# Shaping a nanobody against a molybdopterin synthase sulfur carrier

An arginine stands on a short helix of the molybdopterin synthase sulfur carrier subunit from Alphaproteobacteria, offering a positive charge to any approaching binder. Nearby lie a leucine-bearing strand and a tail ending in two glycines. Here we follow a nanobody against this surface, comparing each variant with the best design so far, the current lead. All structures and effects are model predictions, and none has been checked by experiment.

Target: MATILFLGRLRESVGAGALTVTLPAGVRDTERLRDWLAAEHPALREPSVRIAVNAELHPRQTPLDDGDEIAFLPPVSGG

Starting nanobody: EVQLVESGGGVVQPGGSLRLSCAASGSTFSDRDYAWYRQAPGKQRELVALIRDDGKTLSADSVKGRFTISRVNAKDTVYLQMNSLRPEDTALYYCYMLVYSGGIDYQYWGQGTLVTVSS

The two are predicted to dock like this:
């Protein structure tokens, strides 16, 4: 079971602030996770939507394990 | 207009503690996510911890167990309790607020508060 948090506008896009899911066997990195969730929640397909794994904003294709803490964030501007 | 004002930075010895504060003003939004980012000299700004409007948190592995993000809604304030500080924690720490309203993500940054960990 993995818990996935959604920040900002992504909560409205998904219809929930968090999802608790069992990752399918083939969903073992962030890009596969994005594709899997985007089938039902198209807003997540946007590459500018960032994925944090244990609060690290990795380059694309970061490996995932059960028990990881995952967050989808809208594009961060400025700063 | 929304403003974020950080405070609590300073110079501290390794192993020491600091508590950073970020006061938000000018906001009427209840659905606010907060985060702390930091930027060390010559490095990219990195996420340290975040806290959603419902209180759920997420922290970077490098600070997990040492730093705790929290919020007090009545004071419109978010905190970062930093314990067991290390020299590699030296950075400018920025408060960040994310608000979704009217189909738009509004993002706000504070000016930063400097934390220096050295003997």

Numbering runs sequentially along each chain and follows no antibody scheme. Substitutions are always in the nanobody.

That arginine is the target's Arg11, initially paired with the nanobody's Asp33 and Asp53. CDR2 covers the target's Leu7, while CDR3 runs from the helix to the tail.

## 1. Tyr100→Trp and Gln107→Asp

Tyr100→Trp and Gln107→Asp, both in CDR3, are together predicted to improve binding. The larger ring keeps the target's Gly8 and Arg9 but trades Glu12 for Arg11. Gln107 reaches the backbone of the target's Pro75 and Ser77, whereas Asp107 concentrates on Ser77, hydrogen bonding to both backbone and side chain. Either change could be responsible, and the pair becomes the current lead.

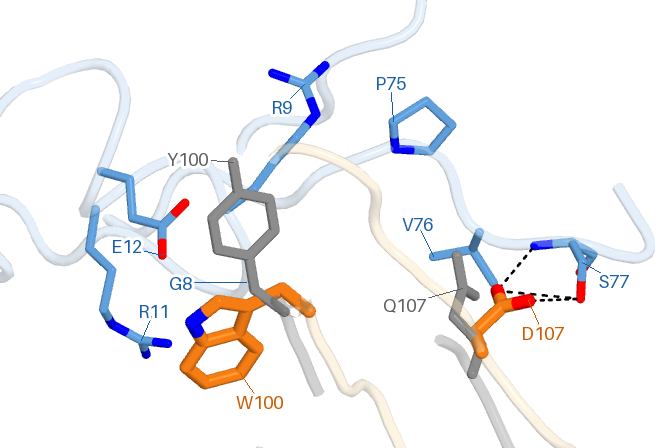
Tyr100→Trp and Gln107→Asp near the target's Arg9, Arg11 and Ser77, with old side chains gray, new ones orange and target residues blue. Only one of the repeated predictions is pictured each time, with dashes for its possible hydrogen bonds; the discussion ignores those that don't recur across predictions.

## 2. Arg52→Thr and Trp100→Tyr

Arg52→Thr in CDR2, combined with Trp100→Tyr, gives a better predicted binder. Arg52 hydrogen bonds to the backbone of the target's Phe6 and Gly17, but also places a positive charge beside Arg11. Threonine keeps only the Leu7 contact, and Tyr100 returns to the target's Glu12. Relief of charge repulsion is a plausible explanation, though it is not isolated. Both changes carry forward.

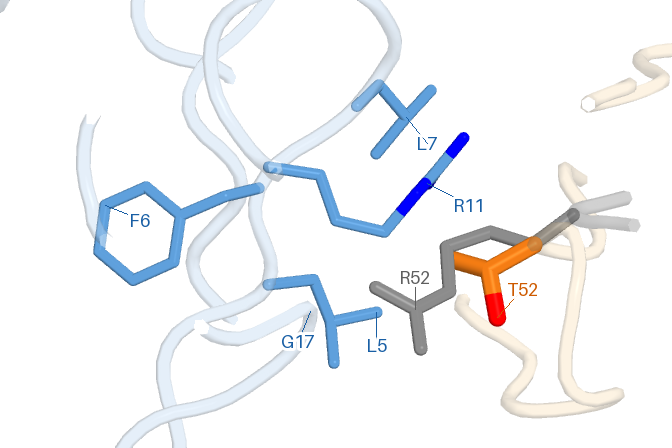
Arg52→Thr beside the target's Phe6, Leu7, Arg11 and Gly17.

## 3. Asp33→Thr and Asp105→Trp

The calculation strongly disfavors Asp33→Thr in CDR1 with Asp105→Trp in CDR3. In the lead, Asp33 forms a salt bridge with the target's Arg11, and Asp105 forms one with Arg9. Neither replacement is charged, and the variant cannot be placed reliably, perhaps because both helix anchors disappear at once.

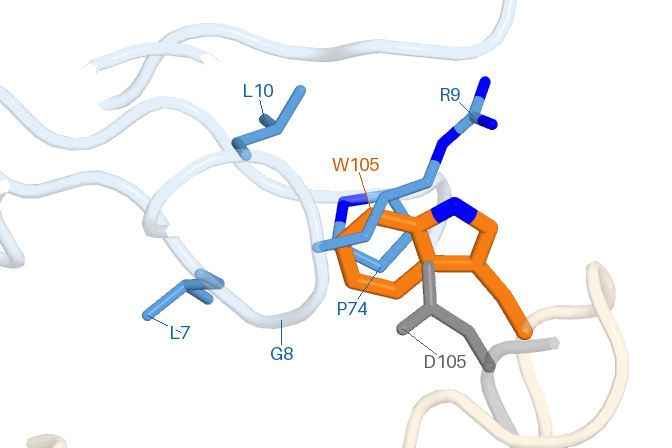
Asp105→Trp near the target's Gly8, Arg9 and Pro74.

## 4. Asp53→Gln and Tyr96→Ile

Asp53→Gln in CDR2 and Tyr96→Ile at the base of CDR3 make a much poorer predicted binder. Glutamine rests against the target's Arg11, which the aspartate only grazes, but offers no countercharge. Isoleucine loses the tyrosine's contact with the target's Val76, and the nanobody's Leu98 slips from Gly8 and Pro74. The ring may help position CDR3.

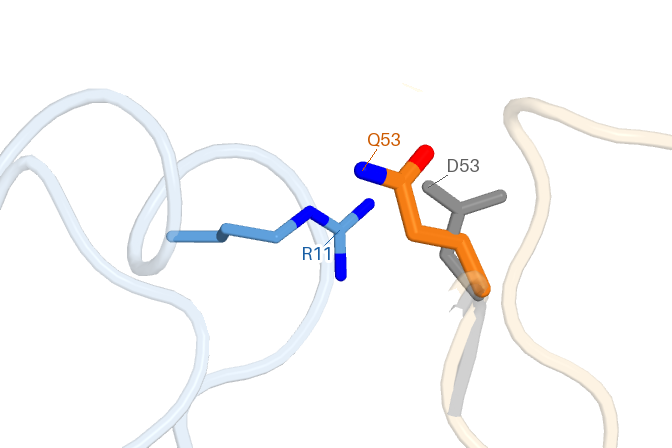
Asp53→Gln next to the target's Arg11.

## 5. Asp31→Lys

Asp31→Lys in CDR1 is predicted to be neutral. The aspartate pairs with the target's Arg11 while sitting near the like-charged Glu12, and lysine pairs with Glu12 instead. This stretch of helix apparently offers a partner for either charge. The lead keeps Asp31.

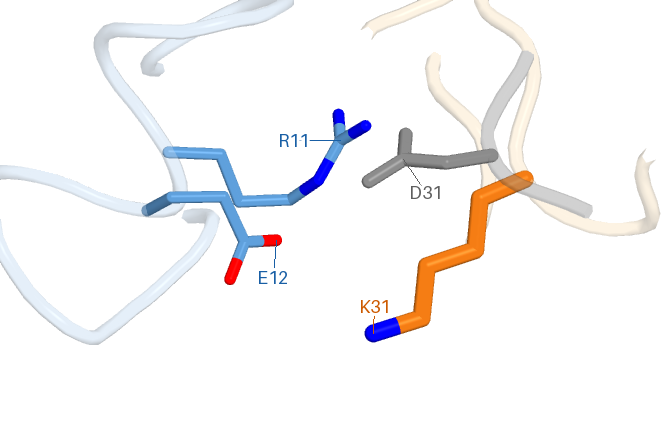
Asp31→Lys beside the target's Arg11 and Glu12.

## 6. Thr52→Tyr

Thr52→Tyr in CDR2 underperforms badly in silico. Threonine touches just the target's Leu7, while tyrosine spreads over Leu5, Phe6, Leu7 and Gly17 and adds backbone hydrogen bonds. The nanobody's Lys56 loses the target's Leu5, so the ring may crowd its neighbors, but the contacts do not explain so large a drop.

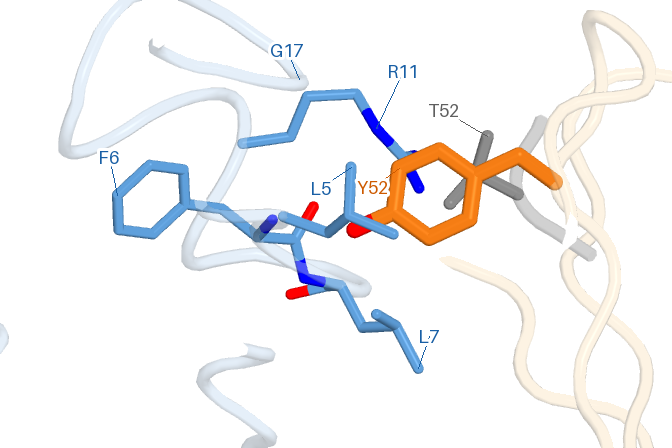
Thr52→Tyr among the target's Leu5, Phe6, Leu7 and Gly17.

## 7. Tyr96→Lys

On its own, Tyr96→Lys is predicted to impair binding severely. A flat ring against the target's Val76 gives way to a flexible, charged chain, and no dependable binding mode emerges. The tyrosine probably matters for covering the valine, supporting CDR3, or both.

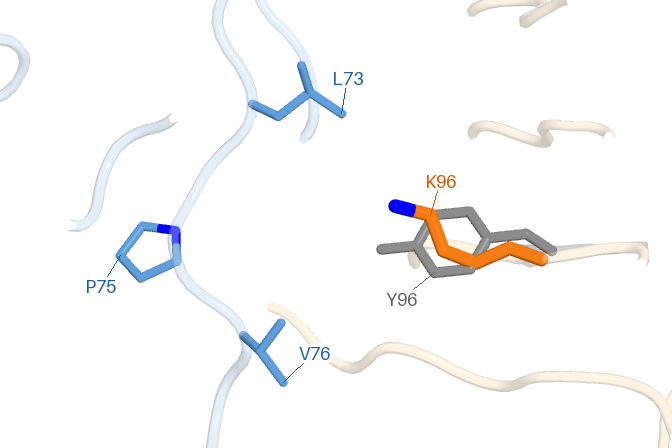
Tyr96→Lys near the target's Leu73, Pro75 and Val76.

## 8. Leu50→Met and Leu98→Trp

Leu50→Met in CDR2 with Leu98→Trp in CDR3 is predicted to be highly deleterious. Both leucines meet the target's Leu7, and Leu98 also reaches Gly8 and Pro74. The replacements are hydrophobic too, yet the model finds no convincing complex, which suggests that shape matters here as well as nonpolar character.

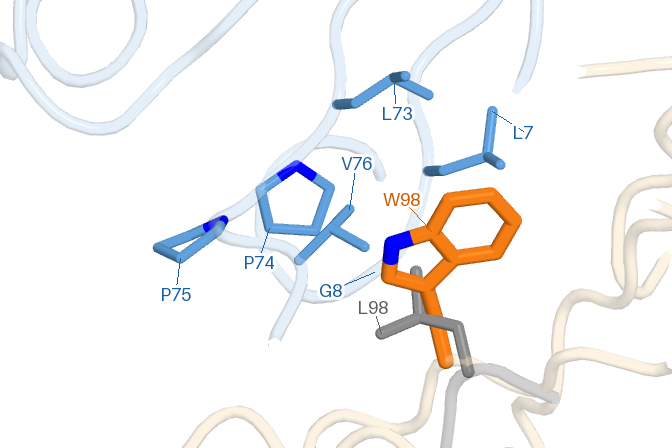
Leu98→Trp near the target's Leu7, Gly8 and Pro74.

## 9. Leu58→Phe and Tyr96→Asn

Predicted binding falls sharply with Leu58→Phe in CDR2 and Tyr96→Asn in CDR3. The lead's Leu58 lies against the target's Leu5, Ala55 and Glu69, and Tyr96 against Val76. The variant's placement is too uncertain to read new contacts. Losing the tyrosine could be enough, so this says little about phenylalanine.

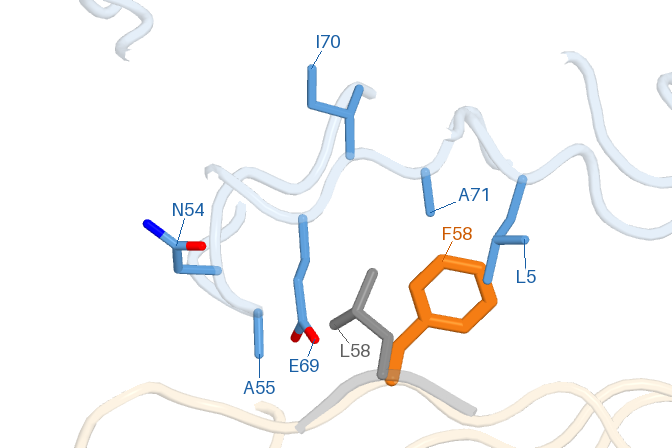
Leu58→Phe, with the variant laid onto the earlier design's pose, near the target's Leu5, Ala55 and Glu69.

## 10. Asp54→Glu and Leu58→Asn

Two CDR2 substitutions, Asp54→Glu and Leu58→Asn, are favored by the calculation. The longer glutamate just reaches the target's Arg11, Gly17 and Ala18, where aspartate has no lasting contact. Asn58 keeps only the target's Glu69, while the nanobody's Ser59 backbone and Lys64 gain hydrogen bonds to the target's Glu69 and Asn54, respectively.

A better match along this polar edge may outweigh losses at the tail, where Asp107 gives up its hydrogen bonds to the target's Ser77 and Tyr96 loosens from Val76. The pair enters the lead with the credit undivided.

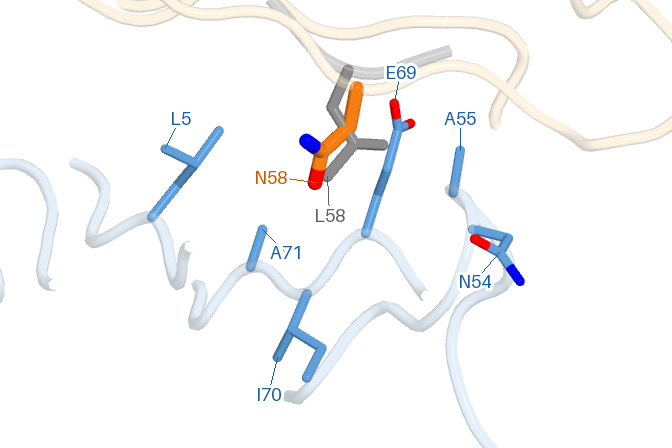
Leu58→Asn near the target's Leu5, Asn54, Ala55 and Glu69.

## 11. Ile104→Arg

Ile104→Arg in CDR3 leaves predicted binding essentially unchanged. Isoleucine only brushes the target's Ser77, and arginine finds no regular partner. The position seems peripheral enough to tolerate a charge, and Ile104 stays.

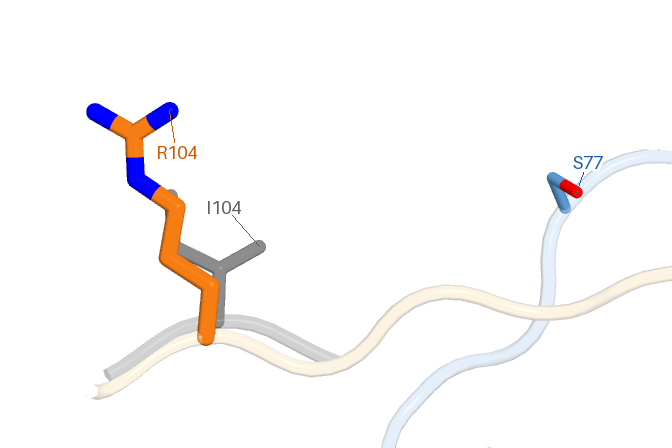
Ile104→Arg near the target's Ser77.

## 12. Asp105→Trp and Asp107→Ile

Asp105→Trp with Asp107→Ile, both in CDR3, yields a far poorer predicted binder. In the lead, Asp105 hydrogen bonds to the target's Arg9 backbone and lies against Gly8 and Pro74, while Asp107 touches Val76. With hydrophobic side chains at both positions, the model cannot settle on an arrangement. The loop may need its small polar groups.

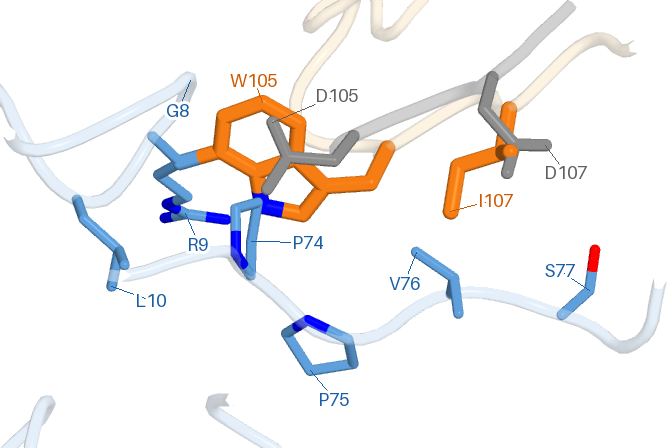
Asp105→Trp and Asp107→Ile near the target's Arg9, Pro74, Val76 and Ser77.

## 13. Tyr96→Val and Leu98→Thr

The CDR3 pair Tyr96→Val and Leu98→Thr is strongly disfavored by the calculation. Valine loses the tyrosine's already light contact with the target's Val76. Threonine skims Val76 but gives up the leucine's place on Leu7, Gly8 and Pro74. The nanobody's Asp31 and Tyr100 also lose polar links to the helix, as though underfilling the center unsettles its surroundings.

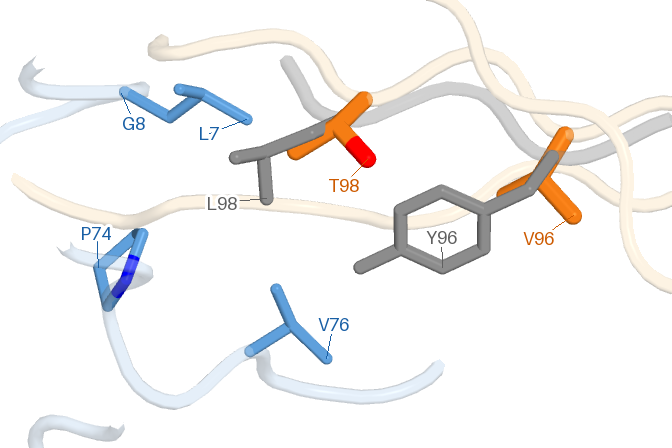
Leu98→Thr and Tyr96→Val near the target's Leu7, Gly8, Pro74 and Val76.

## 14. Gly103→Ser

Gly103→Ser in CDR3 performs about as well as the lead in silico. Neither residue makes sustained contact with the target. A salt bridge appears between the nanobody's Glu54 and the target's Arg11 without a clear benefit, and glycine is retained.

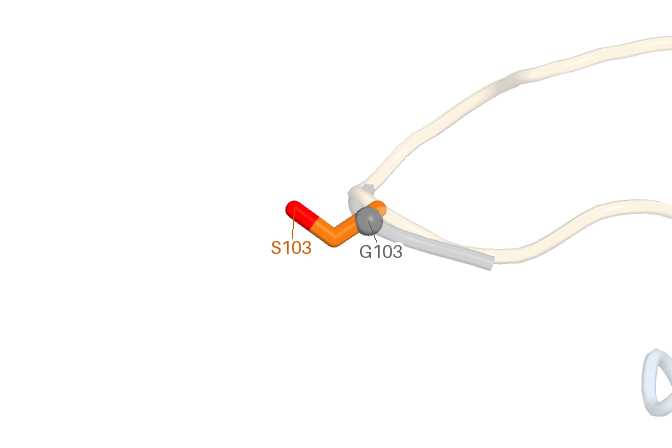
Gly103→Ser, with no target residue close enough to be drawn.

## 15. Leu98→Phe and Asp105→Gly

Leu98→Phe and Asp105→Gly in CDR3 are predicted to impair binding greatly. The original residues both meet the target's Gly8 and Pro74, and the variant has no trustworthy docked structure. A rigid ring may fit poorly where leucine sits, while glycine has no side chain to accept a hydrogen bond from the target's Arg9 backbone.

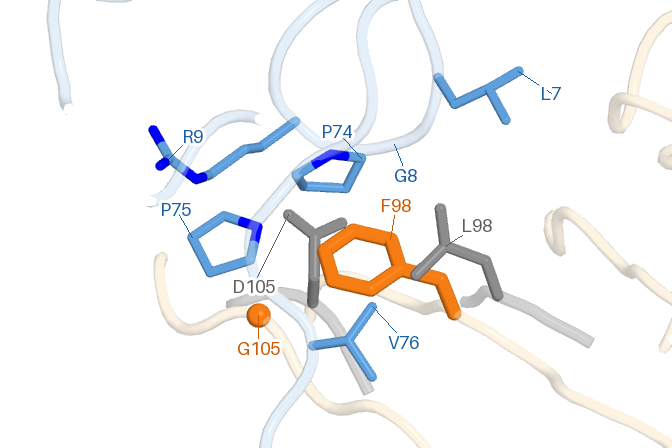
Leu98→Phe and Asp105→Gly near the target's Leu7, Gly8, Arg9 and Pro74.

## 16. Leu98→Arg and Asp105→Leu

At the same positions, Leu98→Arg with Asp105→Leu underperforms by a wide margin in silico. The nanobody docks differently, with Arg98 hydrogen bonding to the backbone of the target's Ser48 and Pro74, and Leu105 resting on Leu73 and Pro74. These contacts apparently cannot replace the original hold on the target's Leu7, Gly8 and Arg9.

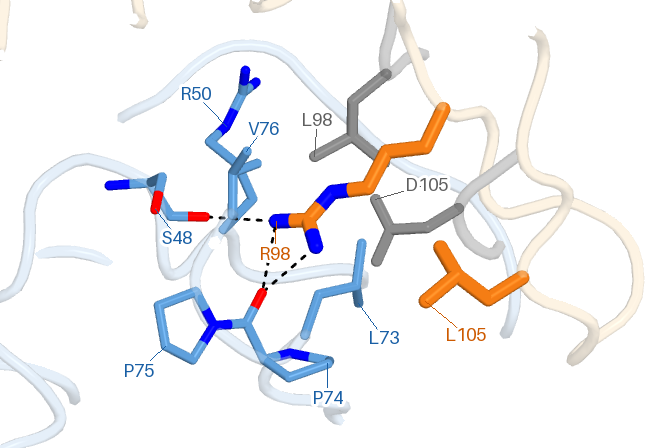
Leu98→Arg and Asp105→Leu, with the old binder laid onto the new pose, near the target's Ser48, Leu73 and Pro74.

## 17. Asp107→Thr

Asp107→Thr in CDR3 is predicted to be deleterious. Both side chains lie against the target's Val76, so the contacts do not explain the difference. Aspartate's ability to hydrogen bond with the target's Ser77, seen in earlier leads, might contribute.

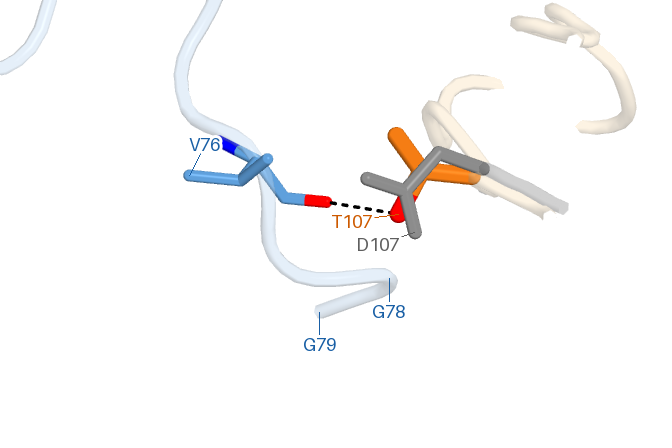
Asp107→Thr near the target's Val76, Gly78 and Gly79.

## 18. Asp33→Asn

Asp33→Asn in CDR1 makes a poorer predicted binder. The similarly sized amide still touches the target's Leu7 but loses the Gly8 backbone hydrogen bond and the Arg11 salt bridge. The nanobody's Asp53 and Glu54 pair with that arginine instead, without making up the loss. The exact placement of the carboxylate seems to count.

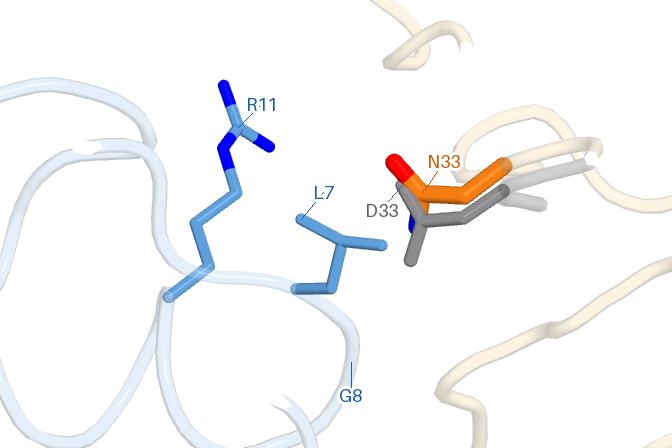
Asp33→Asn beside the target's Leu7, Gly8 and Arg11.

## 19. Lys56→Leu

Lys56→Leu in CDR2 outperforms the lead in silico and is kept. Both residues contact the target's Leu5, but leucine plausibly suits it better by offering a nonpolar surface without a charge. Farther away, Tyr96 settles back onto the target's Val76 and Asp107 trades Val76 for hydrogen bonds to Ser77, while Tyr100 loses its hydrogen bond to Glu12.

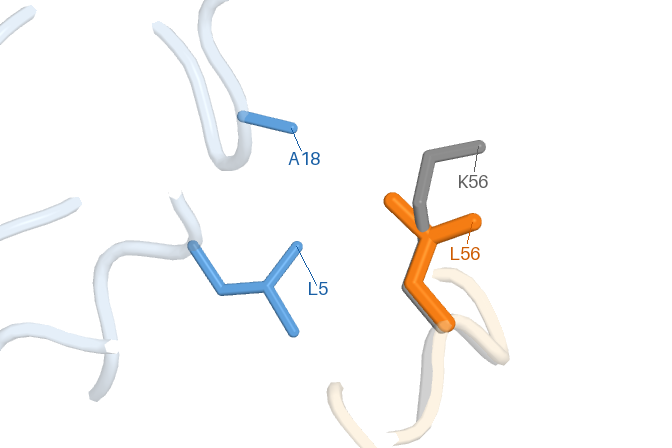
Lys56→Leu near the target's Leu5 and Ala18.

## What this target wants

The best design is variant 19, which carries Arg52→Thr, Asp54→Glu, Lys56→Leu, Leu58→Asn and Gln107→Asp. It is a far better predicted binder than the starting nanobody, and its interface is modeled with confidence.

Final nanobody: EVQLVESGGGVVQPGGSLRLSCAASGSTFSDRDYAWYRQAPGKQRELVALITDEGLTNSADSVKGRFTISRVNAKDTVYLQMNSLRPEDTALYYCYMLVYSGGIDYDYWGQGTLVTVSS

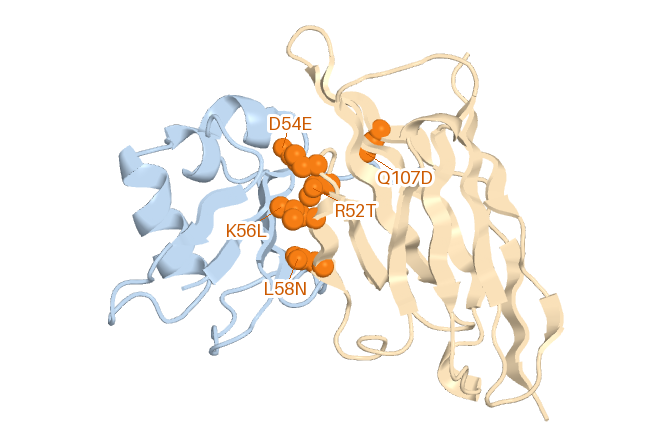
The final complex, with the target pale blue, the nanobody pale orange and side chains that differ from the start as orange spheres.

At the helix, the predictions favor acidic partners for the target's arginines. The clearest case is the nanobody's Asp33, which engages the target's Arg11 and Gly8 backbone, with Asp31 and Glu54 also pairing with Arg11. Asp105 serves the target's Arg9, with Tyr100 alongside.

Over the target's Leu5 and Leu7, they favor modest, uncharged side chains: Leu50, Thr52, Leu56 and Leu98. Every variant replacing Leu98 or Asp105 fares much worse, although each includes a second substitution. At the tail, the preferred arrangement is Tyr96 against the target's Val76, with Asp107 and framework Trp109 hydrogen bonding to Ser77. Along the target's Asn54 and Glu69, it is a polar edge of Asn58, Ser59, Asp61 and Lys64.

Positions 31, 103 and 104 tolerate the changes tried. The calculations argue against a bulky ring at 52, removing the ring at 96, and neutralizing the aspartates at 33 or 107.